The target is a glutathione S-transferase C-terminal domain-containing protein from Aphanomyces.

Target sequence: MSLSLDKSADATFLRFAARFCGVKTSSAAHGEIRLKVGNVLLHQPNTIVRYFARAADRELELIGQNALEQAEIAHYMDVATTLRSSDPVNPVMHWEALDKALVSKVYLVGNRPTLADASMFWSLYGAFHQAKASLAPFVNLRRWFNQIQHTVGVCGFPDVDVVAIPVPTHVLLV

Starting binder sequence: MLTKEEVLEAVREAVRLAREKLEELGAKSVLISLANEAGRSMRADPDDPDDVAQFEGYDRIFVNIVLPGRVEQYQVQKKPD

Computed backbone of the complex, before any changes:
Amino acid sequence: MSLSLDKSADATFLRFAARFCGVKTSSAAHGEIRLKVGNVLLHQPNTIVRYFARAADRELELIGQNALEQAEIAHYMDVATTLRSSDPVNPVMHWEALDKALVSKVYLVGNRPTLADASMFWSLYGAFHQAKASLAPFVNLRRWFNQIQHTVGVCGFPDVDVVAIPVPTHVLLV
Amino acid sequence: MLTKEEVLEAVREAVRLAREKLEELGAKSVLISLANEAGRSMRADPDDPDDVAQFEGYDRIFVNIVLPGRVEQYQVQKKPD
Repeated sequence: MSLSLDKSADATFLRFAARFCGVKTSSAAHGEIRLKVGNVLLHQPNTIVRYFARAADRELELIGQNALEQAEIAHYMDVATTLRSSDPVNPVMHWEALDKALVSKVYLVGNRPTLADASMFWSLYGAFHQAKASLAPFVNLRRWFNQIQHTVGVCGFPDVDVVAIPVPTHVLLV
Repeated sequence: MLTKEEVLEAVREAVRLAREKLEELGAKSVLISLANEAGRSMRADPDDPDDVAQFEGYDRIFVNIVLPGRVEQYQVQKKPD
């Protein structure tokens, strides 16, 4: 399969998501977002990343095990797409909503890493990496962000630096 | 990088912590998550912690204690020598 990318935030997400899903693509660095698979062309970023999960034989793990999980994961991926736009409306309101949603959850859906976590992490990374905003007010969101960046988000992706978390996680020495 | 023995020790210590917190705080569940440097992730079964012993290099280990109204998160680190 061959992936063409532009310079948009969605294009950088697709590079991250390919690695997160464990798929390799040949790069045809030009013009517009497009995945070519045989005679089929896909242009929508969330469609492309769901294809990555299917091609990796990880559909149930990453896209959802049932209709409700699939709906929840799709919901978070759609919110994440909104947050990646050039001027998202009320990003703090979304951060507060995520913080509340995570109050008793380790991952967004299914007690495991899914495309919901990967997509949302990438949409939040720029704001918190560049210190345009602080995770300090968001106790649950910063816990989740720290988990994702150390286990899912930054593992093996060379262009992603670990974000310093304003309040440290508890440490268990062994 | 943790050896297989060090991963086993870390998971057993995570299970001890989990059991203590379940009894002390009335926790509903615990999630023990492991990842290696390649970004591959797995979960340890708190009731069978030795099941992960064959996996070397899973040195990004988190223990999440799920409580009513919060999650307590611990990151496992190797003791300095």

All structures and changes in binding described here come from computer prediction, not from experiment.

## Design 1: A38S and N64A

With A38S and N64A, the binder greatly underperforms the starting design in silico. N64, on the binder's third strand, rests against target V106 and hydrogen-bonds to target Q147, whereas A38 sits in a loop without lasting contact. The variant cannot be placed reliably on the target. Losing the asparagine's amide is the likelier cause, though neither mutation is tested alone.

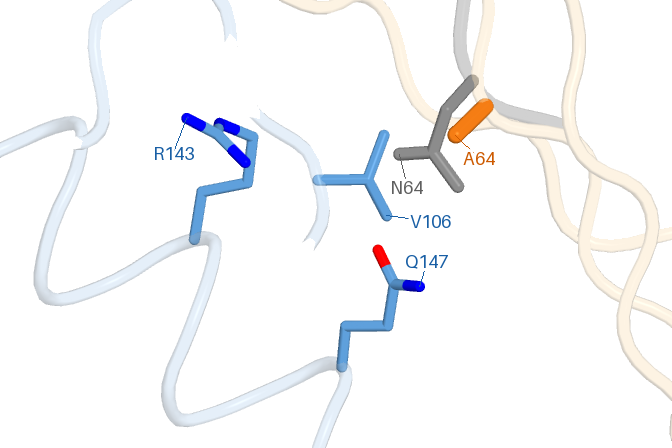
N64A near target V106, R143 and Q147, with the old side chain gray, the new one orange and target residues blue. In every panel, a dashed line is a polar contact in that particular model; a bond that most other predictions lack is treated as absent in the text.

## Design 2: A35P, R60Y and Q77M

The combination of A35P, R60Y and Q77M is predicted to be harmful. On the third strand, R60 lies against target H150 and C155; tyrosine adds a hydrogen bond to H150 but leaves C155. M77 preserves the glutamine's contacts. Proline, a poor fit for most strands, gives up a faint contact with target T151, and binder L31 loses target Y107. These losses may outweigh the new bond.

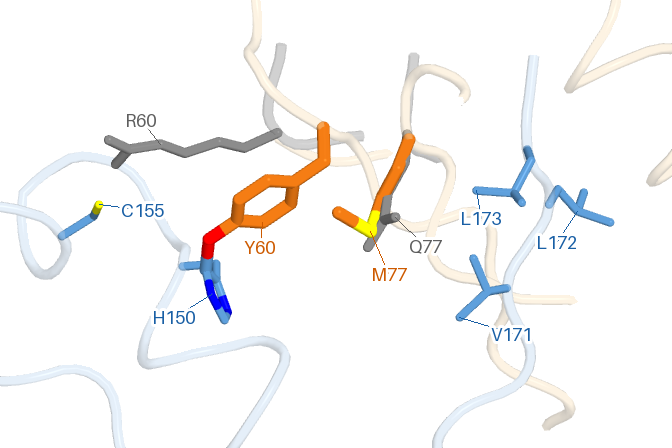
Q77M and R60Y with target H150, C155 and V171 to L173.

## Design 3: R60A, F62L and Q77M

R60A, F62L and Q77M together are strongly disfavored by the calculation, and no dependable complex emerges. Binder R60 and F62 cover target H150, with F62 also reaching Q147. Since M77 kept its contacts in the previous design, shrinking both third-strand side chains is the more plausible problem.

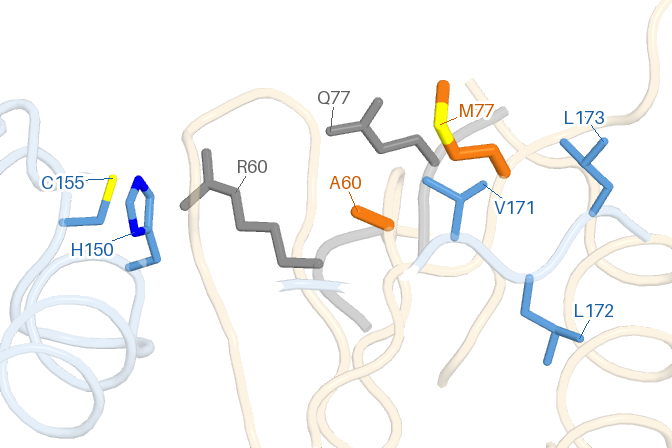
Q77M and R60A with target H150, C155 and V171 to L173.

## Design 4: T3S, Q75P and Q77I

A design carrying T3S, Q75P and Q77I is expected to be a far weaker binder, and its placement is uncertain. T3 makes no lasting contact, but Q75 and Q77 belong to the binder's fourth strand, which pairs backbone to backbone with target H170, L172 and V174. Proline has no amide hydrogen to donate and probably interrupts this shared sheet.

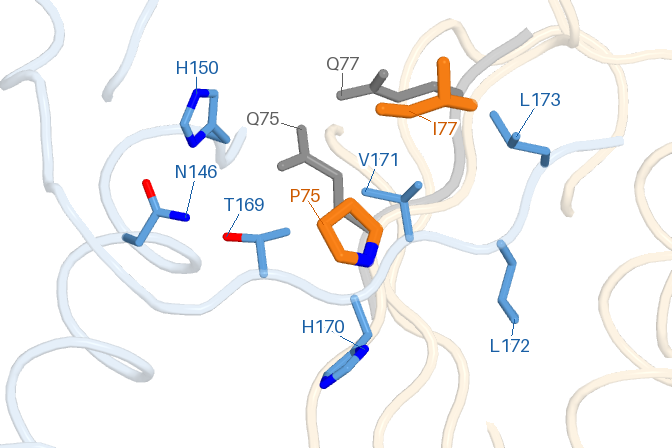
Q77I and Q75P beside target T169 to L173.

## Design 5: N64Y and Q73S

Pairing N64Y with Q73S is predicted to be highly deleterious, leaving no trustworthy binding geometry. Both original binder residues hydrogen-bond to target Q147, and Q73 also bonds to the backbone of target R143. Serine may be too short to span these gaps, while tyrosine may crowd the space beside target V106.

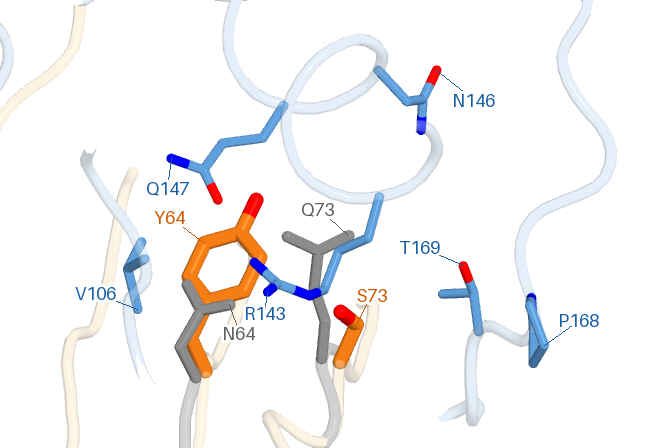
Q73S and N64Y with target V106, R143, Q147 and T169.

## Design 6: L17R, S33Y and Q73R

With L17R, S33Y and Q73R, the binder outperforms the starting design in silico and becomes the best design so far. It shifts on the target. On the first strand, Y33 trades the serine's hydrogen bond to target Y107 for contact with V106 and R143. R73 gives up target R143 and Q147, but hydrogen-bonds to T169 and extends the backbone pairing to P168. In the first helix, R17 only grazes target L172, as leucine did.

Binder L31, V66 and V71 gain contact with target S104, R143 and V167, respectively, while F62 leaves Q147 and H150. Longer pairing and new packing may explain the gain, but no single mutation can be credited.

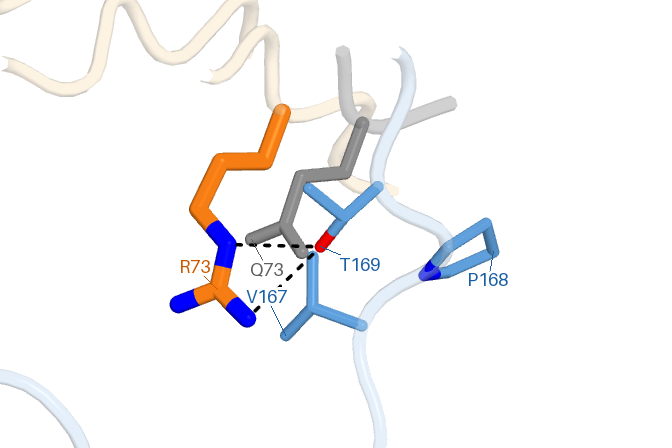
Q73R near target V167, P168 and T169, with the old binder overlaid on the new pose.

## Design 7: L31F, S41D and M42F

Adding L31F, S41D and M42F is predicted to be very harmful, and the model finds no convincing complex. Binder L31 meets target S104; on the second strand, S41 lies against target Q147 and bonds through its backbone to Y107, while M42 skims V106. Two rigid rings and a new charge may be more than this surface accommodates.

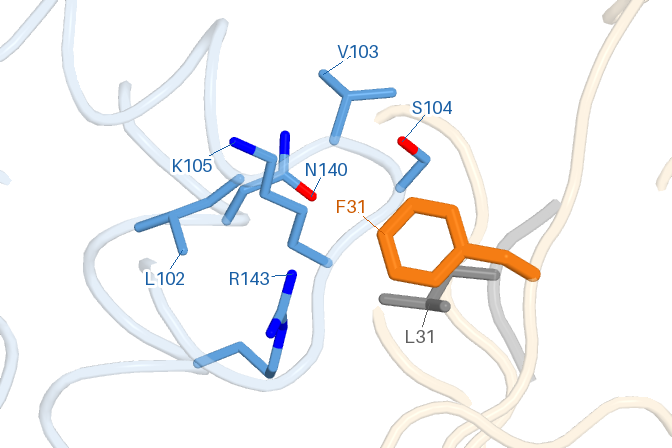
L31F near target S104, K105 and R143, with the variant overlaid on the earlier pose.

## Design 8: M42V and V66S

M42V with V66S is favored by the calculation, making this the best design so far. On the third strand, V66 leans on target R143; serine instead hydrogen-bonds to target N140, a natural partner for a small hydroxyl group. V42 only brushes target V106 and N111.

Elsewhere, binder R17 settles against target L172 and V174 and bonds to the backbone of L173, as binder E6, E9 and E13 lose their contacts with that strand. Either new hydrogen bond could contribute.

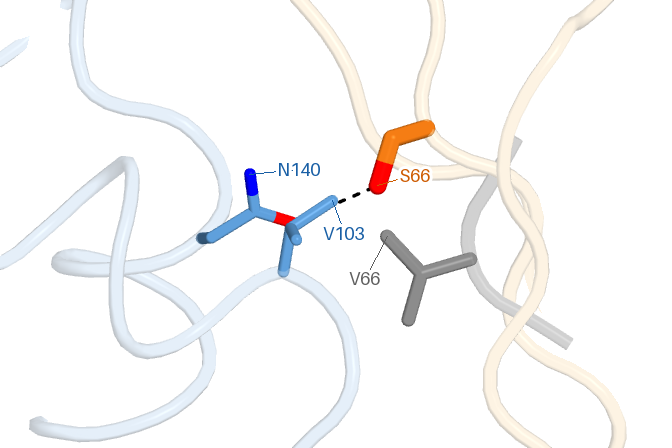
V66S near target V103 and N140, with the old binder overlaid on the new pose.

## Design 9: S29L, Q75T and K78V

The variant with S29L, Q75T and K78V falls far behind the best design so far in silico and has no reliable placement. Binder S29 and K78 make only glancing contacts, and Q75 pairs with the target through its backbone. Threonine and valine usually suit strands, so the contacts leave this result unexplained.

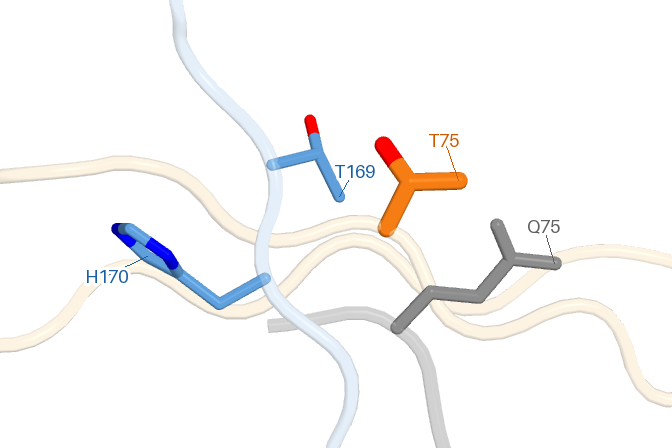
Q75T beside target T169 and H170, with the variant overlaid on the earlier pose.

## Design 10: Q54E, R73Q and V76L

Q54E, R73Q and V76L are expected to give a much weaker binder. Glutamine at 73 keeps the bonds to target T169 and H170 but does not reach V167. E54, in the second helix, loses a light contact with target N111. L76 adds contact with target L172, yet binder K21 loses that residue and R17 lets go of L173 and V174. The larger leucine may displace the helix side chains from the target's strand.

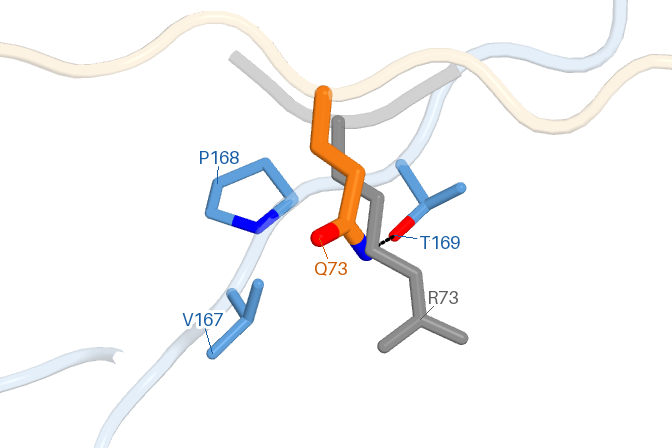
R73Q with target V167, P168 and T169.

## Design 11: Q75Y and K79W

Introducing Q75Y and K79W is predicted to be severely deleterious, with no credible bound arrangement. Binder Q75 sits within the strand pairing, and K79 closes it, bonding to the backbone of target V174 and lying along L173. Bulky aromatic rings might prevent the strands from lining up.

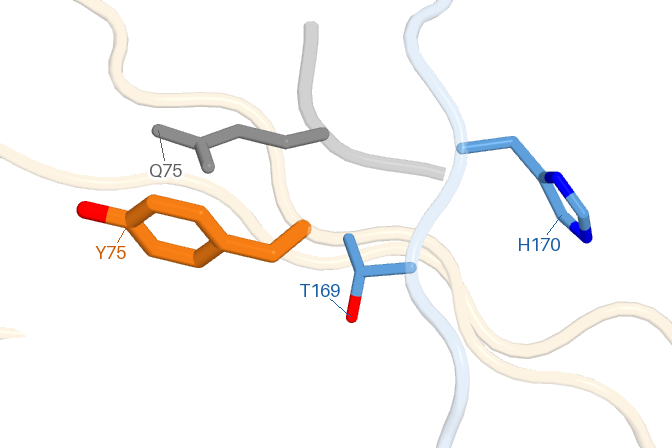
Q75Y beside target T169 and H170, with the variant overlaid on the earlier pose.

## Design 12: R17L and L67F

The calculation heavily disfavors R17L combined with L67F. Leucine at 17 still meets target L172, but loses V174 and cannot hydrogen-bond to the L173 backbone. Binder K21 also leaves L172, and F67 loses a marginal contact with target V139. This suggests that arginine's long stem and polar tip both matter here, although L67F may share the blame.

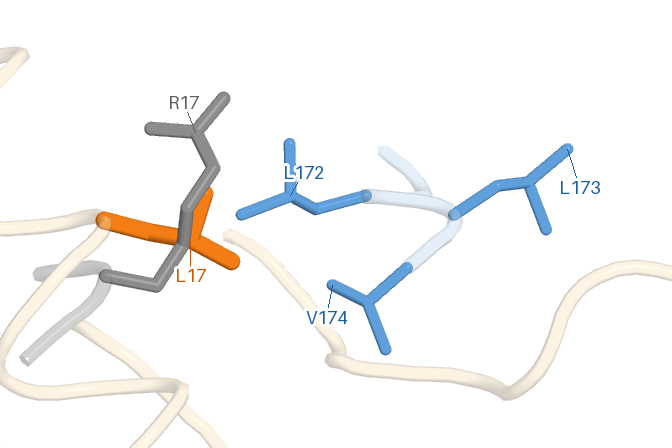
R17L with target L172, L173 and V174.

## Design 13: D51T and R73W

With D51T and R73W, the design underperforms by a wide margin in silico and cannot be positioned with confidence. D51, in the binder's second helix, hydrogen-bonds to target N111, while R73 bonds to T169 and lies against V167. Threonine lacks the carboxylate and tryptophan lacks arginine's flexibility, so both sites may suffer.

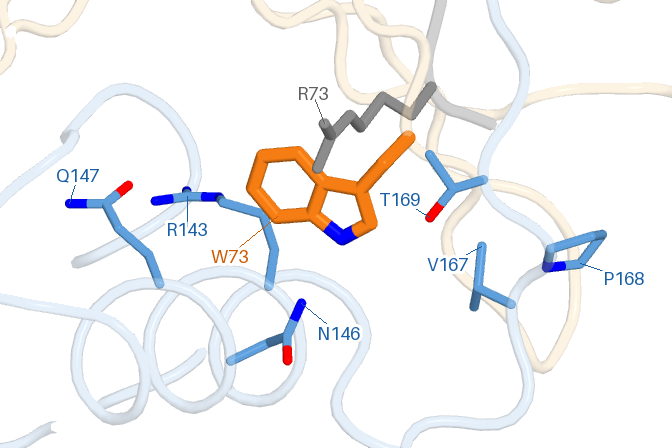
R73W among target R143, Q147, V167 and T169.

## Design 14: F62Q and Q75D

Together, F62Q and Q75D are predicted to be very harmful. Glutamine loses the phenylalanine's slight contact with target T169, which D75 now touches while keeping its backbone bonds. Binder R17 releases target L172 to V174, and E6, E9 and E13 return to that strand. This reverses the rearrangement seen in design 8, again suggesting that the R17 contacts matter.

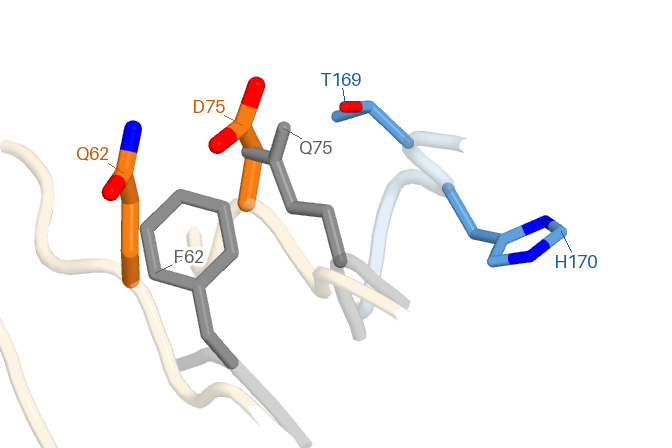
Q75D and F62Q near target T169 and H170, with the old binder overlaid on the new pose.

## Design 15: G69N and R70V

G69N and R70V are predicted to be neutral and are not carried forward. These binder residues, in a loop and at the start of the fourth strand, only skim target V139 before and after, and a faint contact with target R142 disappears. Such peripheral positions seem to contribute little.

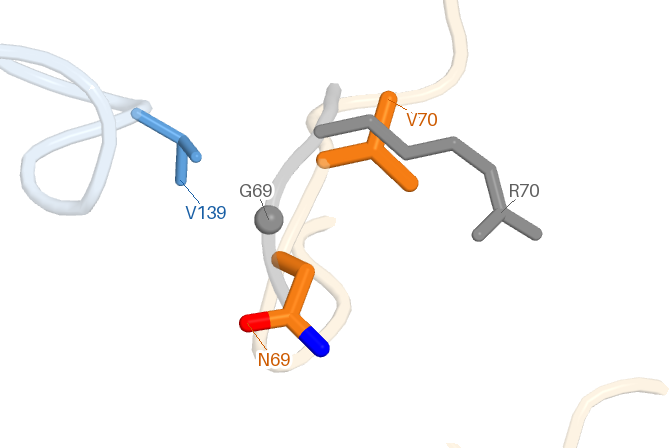
G69N and R70V near target V139.

## Design 16: Y33M and Q75E

The pair Y33M and Q75E is predicted to be beneficial and yields the best design so far. Methionine takes over the tyrosine's contact with target V106, and E75 retains the backbone bonds to target H170 and L172. Binder V42 now rests against target N111, and N64 against R143. A slimmer side chain at 33 may let its neighbors approach, while glutamate preserves glutamine's length, but their effects cannot be separated.

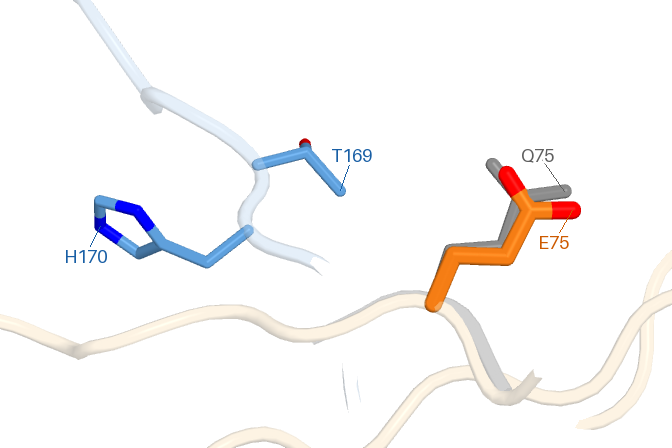
Q75E beside target T169 and H170.

## Design 17: V42S and Q54Y

V42S plus Q54Y is expected to bind far more weakly, and the modelled complex is unreliable. Both binder positions engage target N111, V42 by packing and Q54 by a hydrogen bond. Serine offers less surface and tyrosine puts its polar group elsewhere, probably undoing the fit around that asparagine.

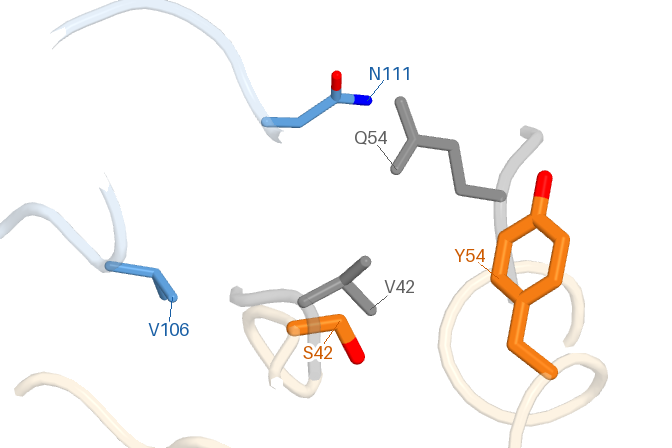
V42S and Q54Y with target V106 and N111.

## Design 18: L31I and P80V

L31I with P80V is strongly disfavored by the calculation. Binder L31 nestles against target S104, K105, V106 and R143; isoleucine keeps V106 but otherwise moves to Y107 and N111. Binder V42 and R43 both lose N111. Position 80 makes no lasting contact in either form, so isoleucine's branch near the backbone is the likelier cause.

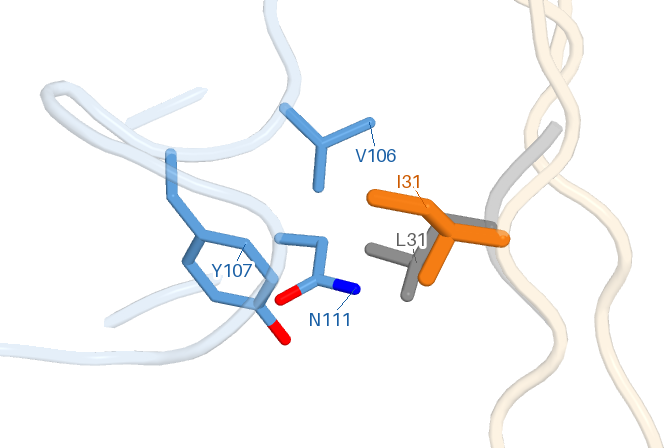
L31I near target V106, Y107 and N111, with the old binder overlaid on the new pose.

## What the target wants

Design 16 is the best overall, carrying L17R, S33M, M42V, V66S, Q73R and Q75E. It far outperforms the starting design in silico, and its interface is predicted with confidence.

Final binder sequence: MLTKEEVLEAVREAVRRAREKLEELGAKSVLIMLANEAGRSVRADPDDPDDVAQFEGYDRIFVNISLPGRVERYEVQKKPD

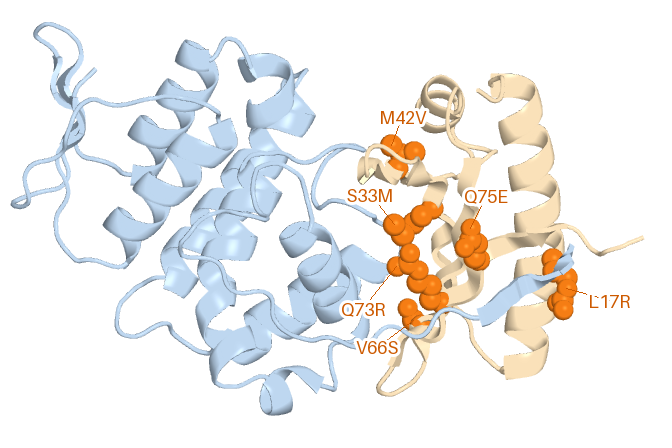
The whole final complex, with the target pale blue, the binder pale orange and side chains that differ from the start as orange spheres.

The predictions favor a binder whose fourth strand, from R73 through to K79 just beyond it, pairs with the backbone of target H170 to V174. They favor a long, flexible arginine at 73 against target V167 and T169, and glutamate or glutamine at 75. Binder Y74, V76 and V63 supply nonpolar cover for target L172 and V174, and arginine at 17 adds both packing and a bond to the L173 backbone.

Away from that strand, they favor leucine at 31 and methionine at 33 against target V106, N64 and V71 against target R143, and a small hydroxyl at 66 for target N140. Target N111 is best served by valine at 42, the backbone of R43, and the hydrogen-bonding side chains of D51 and Q54.

The predictions disfavor designs with proline or large new aromatic rings along the paired strand, a reshaped side chain at 31, or lost contacts at binder R17 or target N111. Because every mutation was tested alongside others, these preferences for individual positions remain inferences.